The target is cytotoxic T-lymphocyte protein 4 (CTLA-4).

Target sequence: MKAMHVAQPAVVLASSRGIASFVCEYASPGKATEVRVTVLRQADSQVTEVCAATYMMGNELTFLDDSICTGTSSGNQVNLTIQGLRAMDTGLYICKVELMYPPPYYLGIGNGTQIYVIDPEPSPDSDLVPR

Starting minibinder sequence: MSAEEKDRRIRLDQERMKRRRERLSDEEIMEWFRRVFERFRRERGAEGATMKISVDEGGAIIITFNTPEYAARFRDFLEEFVEEEMEREARRRQ

Predicted starting complex, target first:
């Protein structure tokens, strides 16, 4: 098993519709033919798995039917989209990338993207008073 | 201070952020992040940091840094900056 670097953005402010996207870029020393991507969420010292998918080179990245994640890949980049986010889903989202085949096995864990989510229901605006 | 009072303050902070986001254009929010970033560079000795900010097609605002260490330090600074702004606004409304 060998380590590799995974880069991801520092902060994402989710859209008003509770949708956040970010790119995980991994530094592959060669051309992997089977890749696994896992999204983990860390909040309050707890780490949970949000979603995971495995794809073969040249194929589309497909998550399970009831996953809140979708994704696409291009080269050494995976563009992940998470939907249905609520304010309680605010936290650090970590991209884990595994190069499953061919040998050797590589593992990369990103430093995380802090996703801020604000519930989508607007309230009447009291900011009409200027500063 | 009781736990209920702390929870109430947290909810008020969330409501202010919600109103600010829905009131401002993406360009105005991005400019706000740029101003926070420049303060971060000055106040925390982060002169080597570079920040890229963009909006994706879904409307999410994405912030990246040249190193993961600067990204982590900026995340901490942002939390402190938002808390300070909330305290300053509370005092002005006295």
């Amino acid at each position: 098993m060998k380590a590799m670097h995974v880069a991801q953005p520092a902060v994402v402010l989710a859209s008003s519709r509770g949708i956040a996207s970010f790119v995980c870029e991994y530094a592959s020393p060669g051309k992997a033919t089977e890749v696994r991507v896992t999204v983990l969420r860390q909040a309050d010292s707890q780490v949970t798995e949000v979603c995971a998918a495995t794809y073969m080179m040249g194929n589309e990245l497909t998550f399970l039917d009831d996953s809140i994640c979708t994704g696409t890949s291009s080269g050494n980049q995976v563009n992940l989209t998470i939907q249905g986010l609520r304010a309680m889903d605010t936290g650090l989202y970590i991209c884990k990338v595994e190069l499953m085949y061919p040998p050797p096995y590589y593992l990369g864990i990103g430093n995380g993207t802090q996703i801020y989510v604000i519930d989508p229901e607007p309230s009447p605006d009291s900011d009409l008073v200027p500063r | 201070m009781s736990a209920e009072e702390k929870d109430r303050r947290i909810r008020l902070d969330q409501e202010r952020m919600k109103r600010r986001r829905e009131r401002l254009s993406d360009e105005e929010i991005m400019e706000w992040f740029r101003r926070v970033f420049e303060r971060f560079r000055r106040e925390r000795g982060a002169e080597g940091a570079t920040m890229k900010i963009s909006v994706d097609e879904g409307g999410a605002i994405i912030i990246t840094f040249n190193t993961p260490e600067y990204a982590a330090r900026f995340r901490d600074f942002l939390e402190e900056f938002v808390e300070e702004e909330m305290e300053r606004e509370a005092r002005r409304r006295q």

All structures and binding outcomes here are computed predictions, not laboratory measurements.

## Candidate 1

Problem: The starting binder is the first template. Its D56, on strand 1, grazes target S21. On strand 2, its I61 packs against target L13 and shares a backbone hydrogen bond with it, while its T64 rests on target P9. How do the substitutions D56N, I61T and T64I affect recognition?

Solution: Predicted recognition suffers, and no reliable binding arrangement emerges. Polar threonine may cover target L13 poorly, but its effect is not isolated.

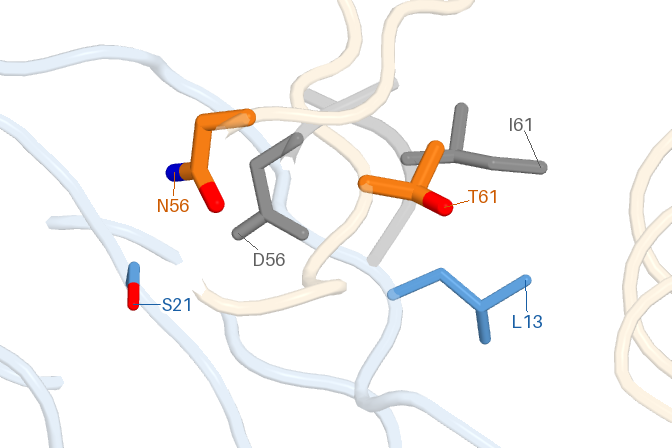
Binder substitutions I61T and D56N with target L13 and S21, showing old side chains in gray, new ones in orange and target residues in blue. Dashes in these pictures mark polar contacts in a single prediction; the discussion ignores those that don't recur across predictions.

## Candidate 2

Problem: On helix 1, binder R20 has no stable contact and R21 hydrogen-bonds to the target A14 backbone. Binder R75, on helix 3, lies against target V11, L92 and Q114 and bonds to the target G112 backbone. What is the binding outcome of R20Y, R21M and R75H?

Solution: A large predicted reduction, with the binder's placement uncertain. Methionine cannot replace arginine's hydrogen bond and histidine lacks its reach, so either could contribute.

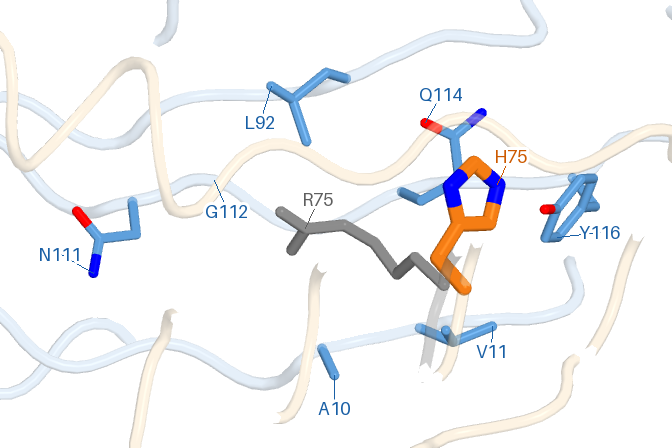
R75H, overlaid on the template's pose, with target V11, L92, G112 and Q114.

## Candidate 3

Problem: Binder R93, at the end of helix 3, has no lasting target contact. Is the R93V variant a weaker or stronger partner?

Solution: Weaker, the prediction suggests, and it docks unconvincingly. The contacts do not explain why.

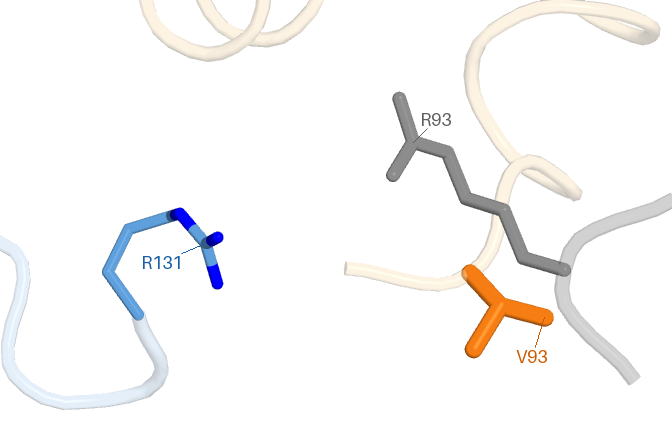
R93V with target R131.

## Candidate 4

Problem: Binder R19, on helix 1, has no steady partner, loop residue G58 hydrogen-bonds through its backbone to target S15, and binder I61 pairs with target L13. How does predicted affinity change with R19H, G58N and I61M?

Solution: It holds about steady, in a different pose. Both hydrogen bonds disappear, while binder M61 lies against target L13 and S15. Its flexible side chain may help compensate. The template stays.

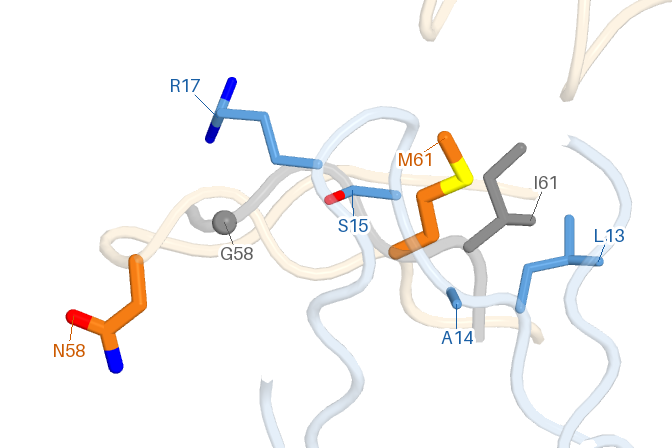
I61M and G58N with target L13, A14 and S15.

## Candidate 5

Problem: Binder R19 and R20 make no consistent contact, while T64 meets target P9. What do R19N, R20S and T64F do to recognition?

Solution: Predicted recognition suffers, leaving no dependable pose. Phenylalanine might crowd target P9, or losing two arginines might reduce attraction to the target's acidic tail.

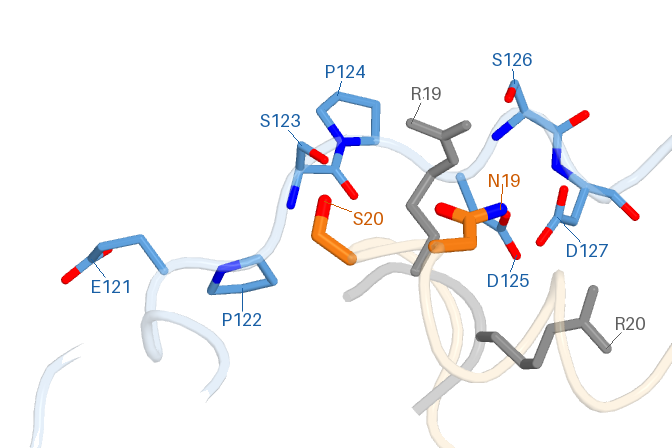
R20S and R19N, overlaid on the template's pose, with target E121 through D127.

## Candidate 6

Problem: Binder Q14, on helix 1, and R93 lack stable contacts, whereas R75 engages target V11, L92, G112 and Q114. What is the outcome of Q14L, R75N and R93D?

Solution: A large reduction in predicted binding, without a trustworthy pose. Asparagine is probably too short to span the arginine's contacts, though candidate 3 shows that position 93 can matter too.

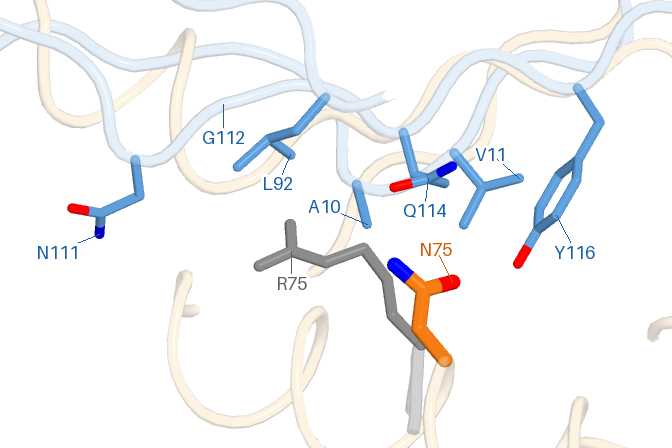
R75N, overlaid on the template's pose, with target V11, L92, G112 and Q114.

## Candidate 7

Problem: Binder K18, on helix 1, has no regular target contact. Is the K18R variant a weaker or stronger partner?

Solution: Apparently neither, as modelled. The pose shifts and binder R18 brushes target I118 through E121, perhaps too lightly to help. The template stays.

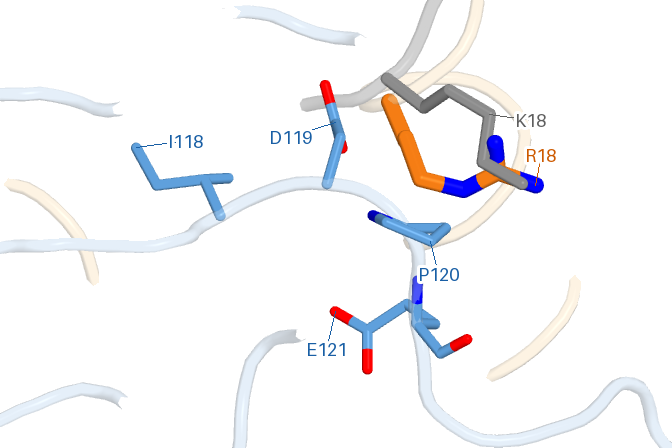
K18R with target I118 through E121, the template overlaid on the new pose.

## Candidate 8

Problem: Binder I63, on strand 2, forms backbone hydrogen bonds with target A10 and V11 and packs against the latter. How does I63Y change predicted affinity?

Solution: It falls sharply, and the binder has no clear placement. Tyrosine's bulky, rigid ring probably fits poorly beside target V11 and disturbs the strand pairing.

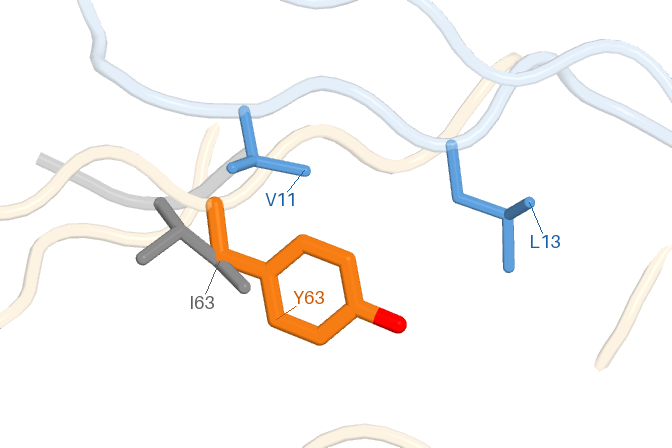
I63Y, overlaid on the template's pose, with target V11 and L13.

## Candidate 9

Problem: Binder E22 (helix 1) and E89 (helix 3) have no persistent contacts, while I61 pairs with target L13. How do E22D, I61M and E89D affect recognition?

Solution: Predicted recognition suffers, and docking is uncertain. Candidate 4 tolerates I61M, so methionine is not clearly responsible. The aspartates may contribute, since they favor helices less than glutamate does.

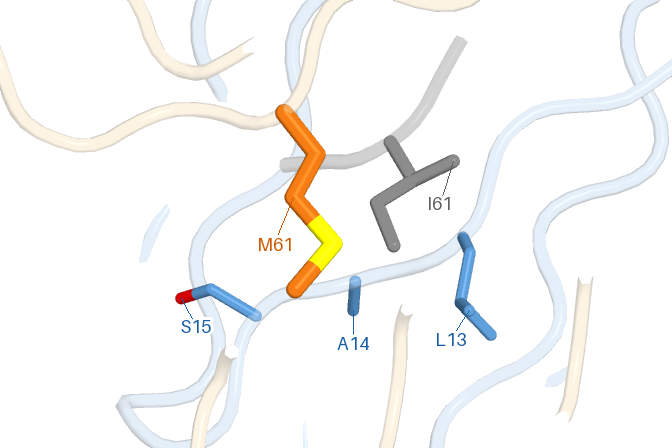
I61M with target L13, A14 and S15.

## Candidate 10

Problem: Binder D7 and K18, on helix 1, lack steady contacts, and F65, on strand 2, rests against target A10. What is the outcome of D7R, K18R and F65L?

Solution: A large predicted improvement, making this the template. In a shifted pose, binder R18 meets target E121, and binder M17 and R21 reach target I118. Binder L65 only grazes target A10, and binder R7 has no stable partner. K18R alone changes little, so the others probably contribute: the smaller leucine may let the binder resettle, and D7R may suit the target's acidic loops.

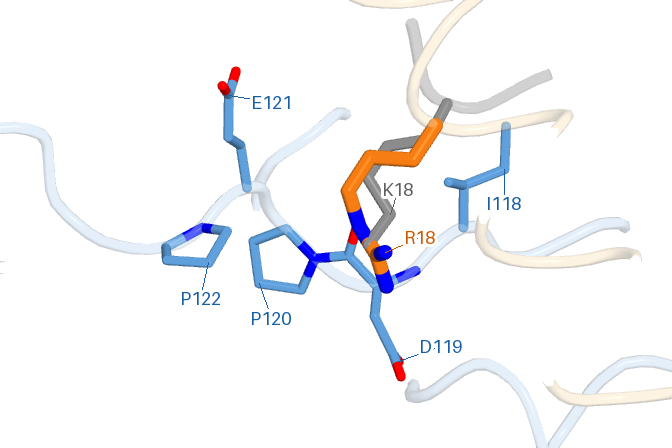
K18R with target I118 through P122.

## Candidate 11

Problem: On helix 1, binder Q14 now skims target A87 and V117, and binder M17 rests on target I118. Binder I63 pairs with target A10 and V11. Do Q14N, M17I and I63M make a weaker or stronger partner?

Solution: Much stronger, by prediction, and this becomes the template. The pose shifts, binder M63 keeps the strand contacts, and N14 brushes target D127. Binder positions 17 and 21 lose their packing against target I118. Methionine may fit target V11 better, but the contacts do not explain so large a gain.

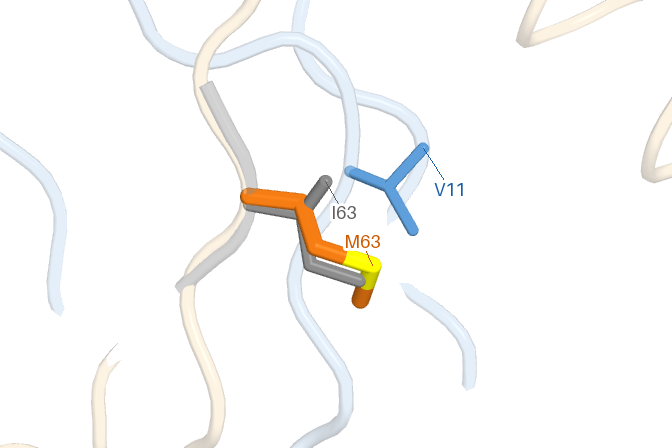
I63M with target V11.

## Candidate 12

Problem: Binder R21 now lacks a steady contact, while I61 and M63 pair with target L13, A10 and V11. How does predicted affinity change with R21M, I61V and M63I?

Solution: It falls. The pairing survives, and helix 1 gains contacts, including binder M21 with target L13 and Y116. However, binder F74 and L78 leave target V11, and binder L78 also leaves target Y116. The shifted pose may sacrifice more on helix 3 than it gains.

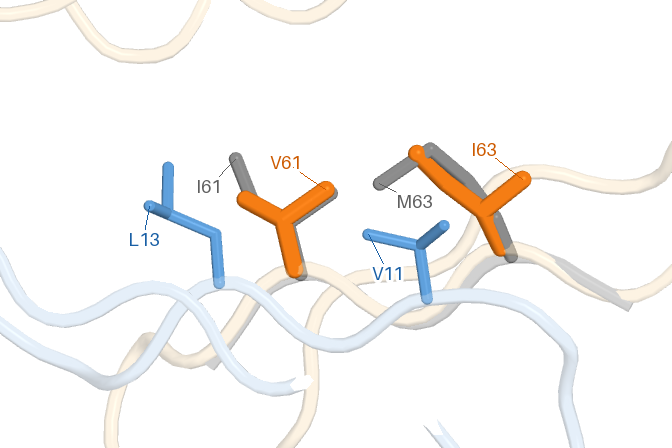
M63I and I61V with target V11 and L13.

## Candidate 13

Problem: Binder loop residue L24 has no lasting contact. On strand 2, binder I62 covers target P9 and V12, and binder M63 meets target V11. How do L24S, I62Q and M63I affect recognition?

Solution: Predicted recognition suffers greatly. Binder Q62 trades hydrophobic packing for a hydrogen bond to the target S21 backbone, plausibly a poor exchange. As the pose moves, binder F74 leaves target V11, and binder E79 loses its hydrogen bond to target Y116.

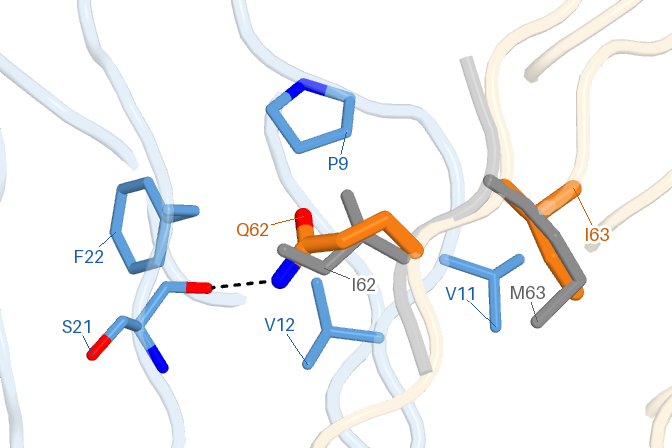
M63I and I62Q with target P9, V11, V12 and S21.

## Candidate 14

Problem: Binder N14 and G58 lightly touch target D127 and S15, respectively, and binder M63 sits against target V11. What is the outcome of N14Q, G58D and M63I?

Solution: A reduction in predicted binding. The pose shifts, binder Q14 has no steady partner, and D58 meets target I19. All three candidates restoring binder I63 lose despite intact pairing, which suggests a preference for methionine without isolating it.

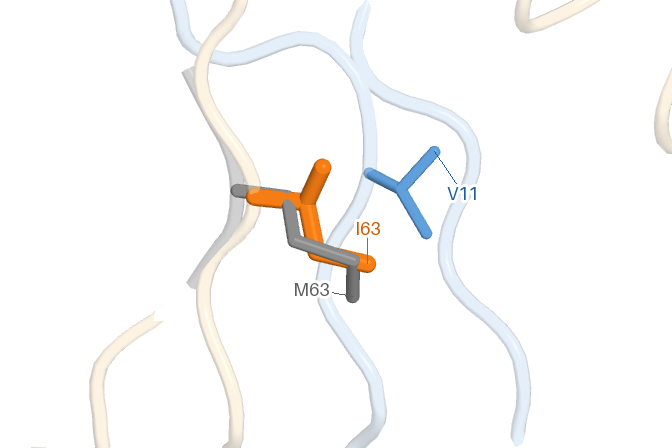
M63I with target V11.

## Candidate 15

Problem: On strand 2, binder G59 grazes target S15 and binder M63 meets target V11. Binder R75 lies against target A10, L92 and Q114 and bonds to the target N111 and G112 backbones. Do G59T, M63T and R75N make a weaker or stronger partner?

Solution: Far weaker, the prediction indicates, with no credible pose. Short polar side chains at 63 and 75 probably remove packing from both strand and helix.

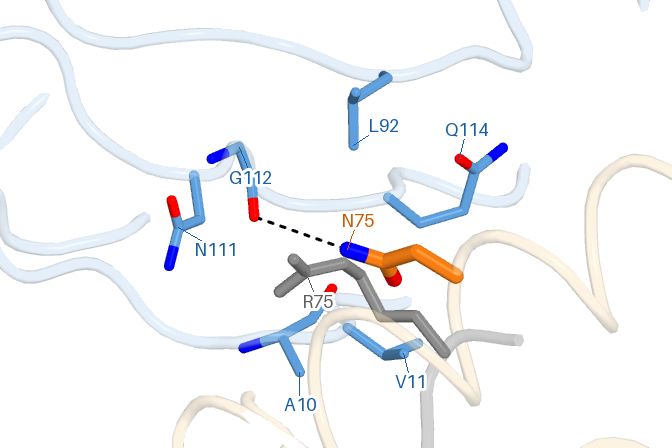
R75N with target A10, L92, N111, G112 and Q114.

## Candidate 16

Problem: Binder N14 just reaches target D127. How does N14Q alone change predicted affinity?

Solution: It falls steeply. Binder Q14 meets target P124 in a shifted pose, and binder E79 loses its bond to target Y116. The longer side chain may encourage a poorer alignment. Candidate 14 includes this substitution yet loses less, so context seems to matter.

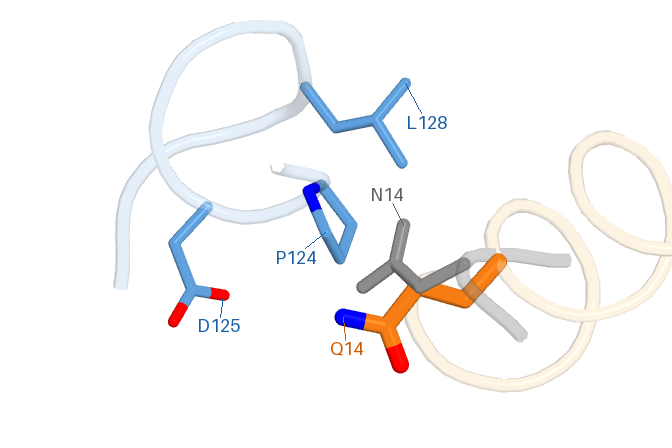
N14Q with target P124, D125 and L128, the template overlaid on the new pose.

## Candidate 17

Problem: Binder L65 makes glancing contact with target A10. What does L65E do to recognition?

Solution: Predicted recognition suffers badly, and no reliable complex emerges. So light a contact hardly explains this. Glutamate may bury a charge or destabilize the binder's own fold.

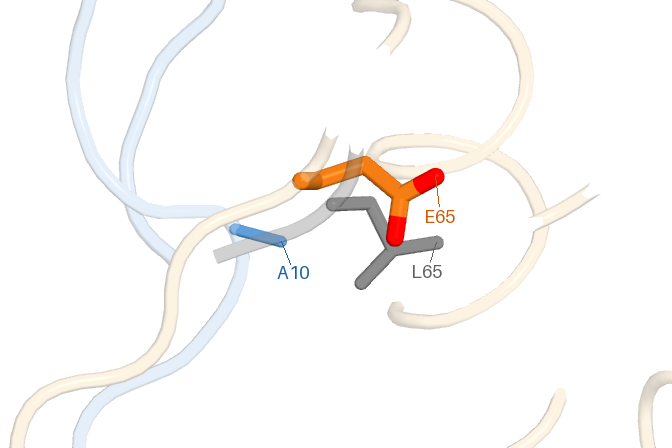
L65E, overlaid on the template's pose, with target A10.

## Candidate 18

Problem: Binder D13, on helix 1, has no consistent target contact. What is the outcome of D13F?

Solution: A predicted improvement, giving a new template. Binder F13 packs against target Y116, and this aromatic contact probably anchors helix 1. In the adjusted pose, binder R7 forms a salt bridge with target D44, binder I10 meets target T90, and binder N14 bonds to the target V117 backbone. These gains apparently outweigh the contacts lost by binder F74 (target V11) and binder R75 (target L92 and N111).

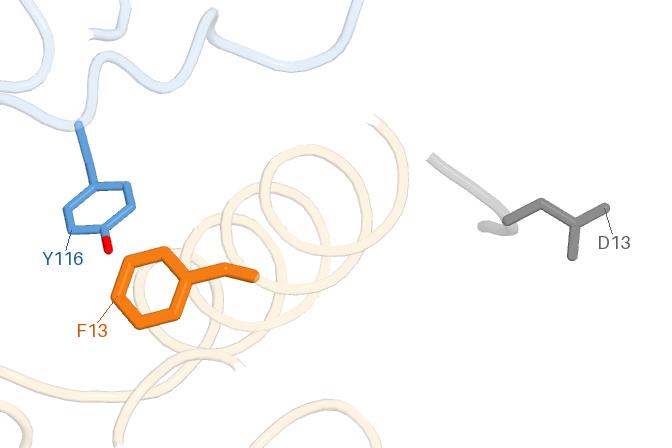
D13F with target Y116, the previous template overlaid on the new pose.

## Candidate 19

Problem: Binder I10, on helix 1, rests against target T90. Is the I10V variant a weaker or stronger partner?

Solution: Apparently neither, as computed. Valine keeps the contact, so isoleucine's extra carbon seems dispensable. The template stays.

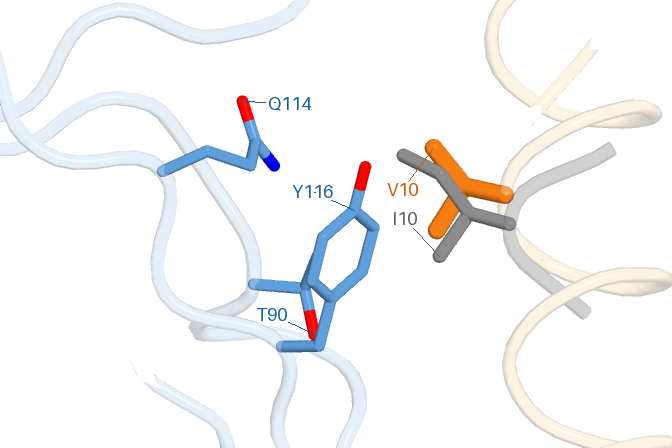
I10V with target T90, Q114 and Y116.

## What the target wants

Candidate 18 is the best overall, with far better predicted binding than the start. It carries D7R, D13F, Q14N, M17I, K18R, I63M and F65L.

Final sequence: MSAEEKRRRIRLFNERIRRRRERLSDEEIMEWFRRVFERFRRERGAEGATMKISVDEGGAIIMTLNTPEYAARFRDFLEEFVEEEMEREARRRQ

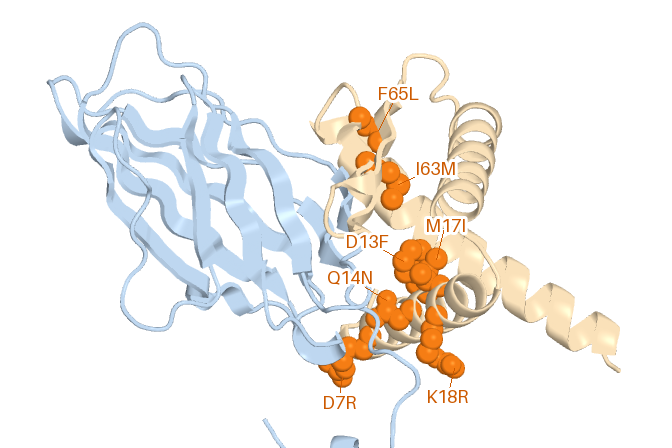
The final complex, with the target pale blue, the binder pale orange and side chains that differ from the start as orange spheres.

The predictions favor a binder strand that pairs with the backbone of target A10, V11 and L13 and carries hydrophobic side chains: I61 against target L13, I62 against target P9 and V12, and flexible M63 against target V11. On helix 3, they favor keeping the long binder R75, which reaches the target A10 and G112 backbones, although it is never substituted alone. Nearby, binder E79 hydrogen-bonds to target Y116.

On helix 1, the clearest preferences are aromatic F13 against target Y116 and the short amide of binder N14 beside target V117. Binder R7 complements target D44, binder I17, R18 and R21 together cover target L13 and I118, and either isoleucine or valine serves at binder position 10.

The predictions disfavor tyrosine at binder position 63, glutamate at 65, glutamine at 14 and, for unclear reasons, valine at 93. Polar replacements at 61 and 62 also look risky, though that evidence comes only from combined substitutions.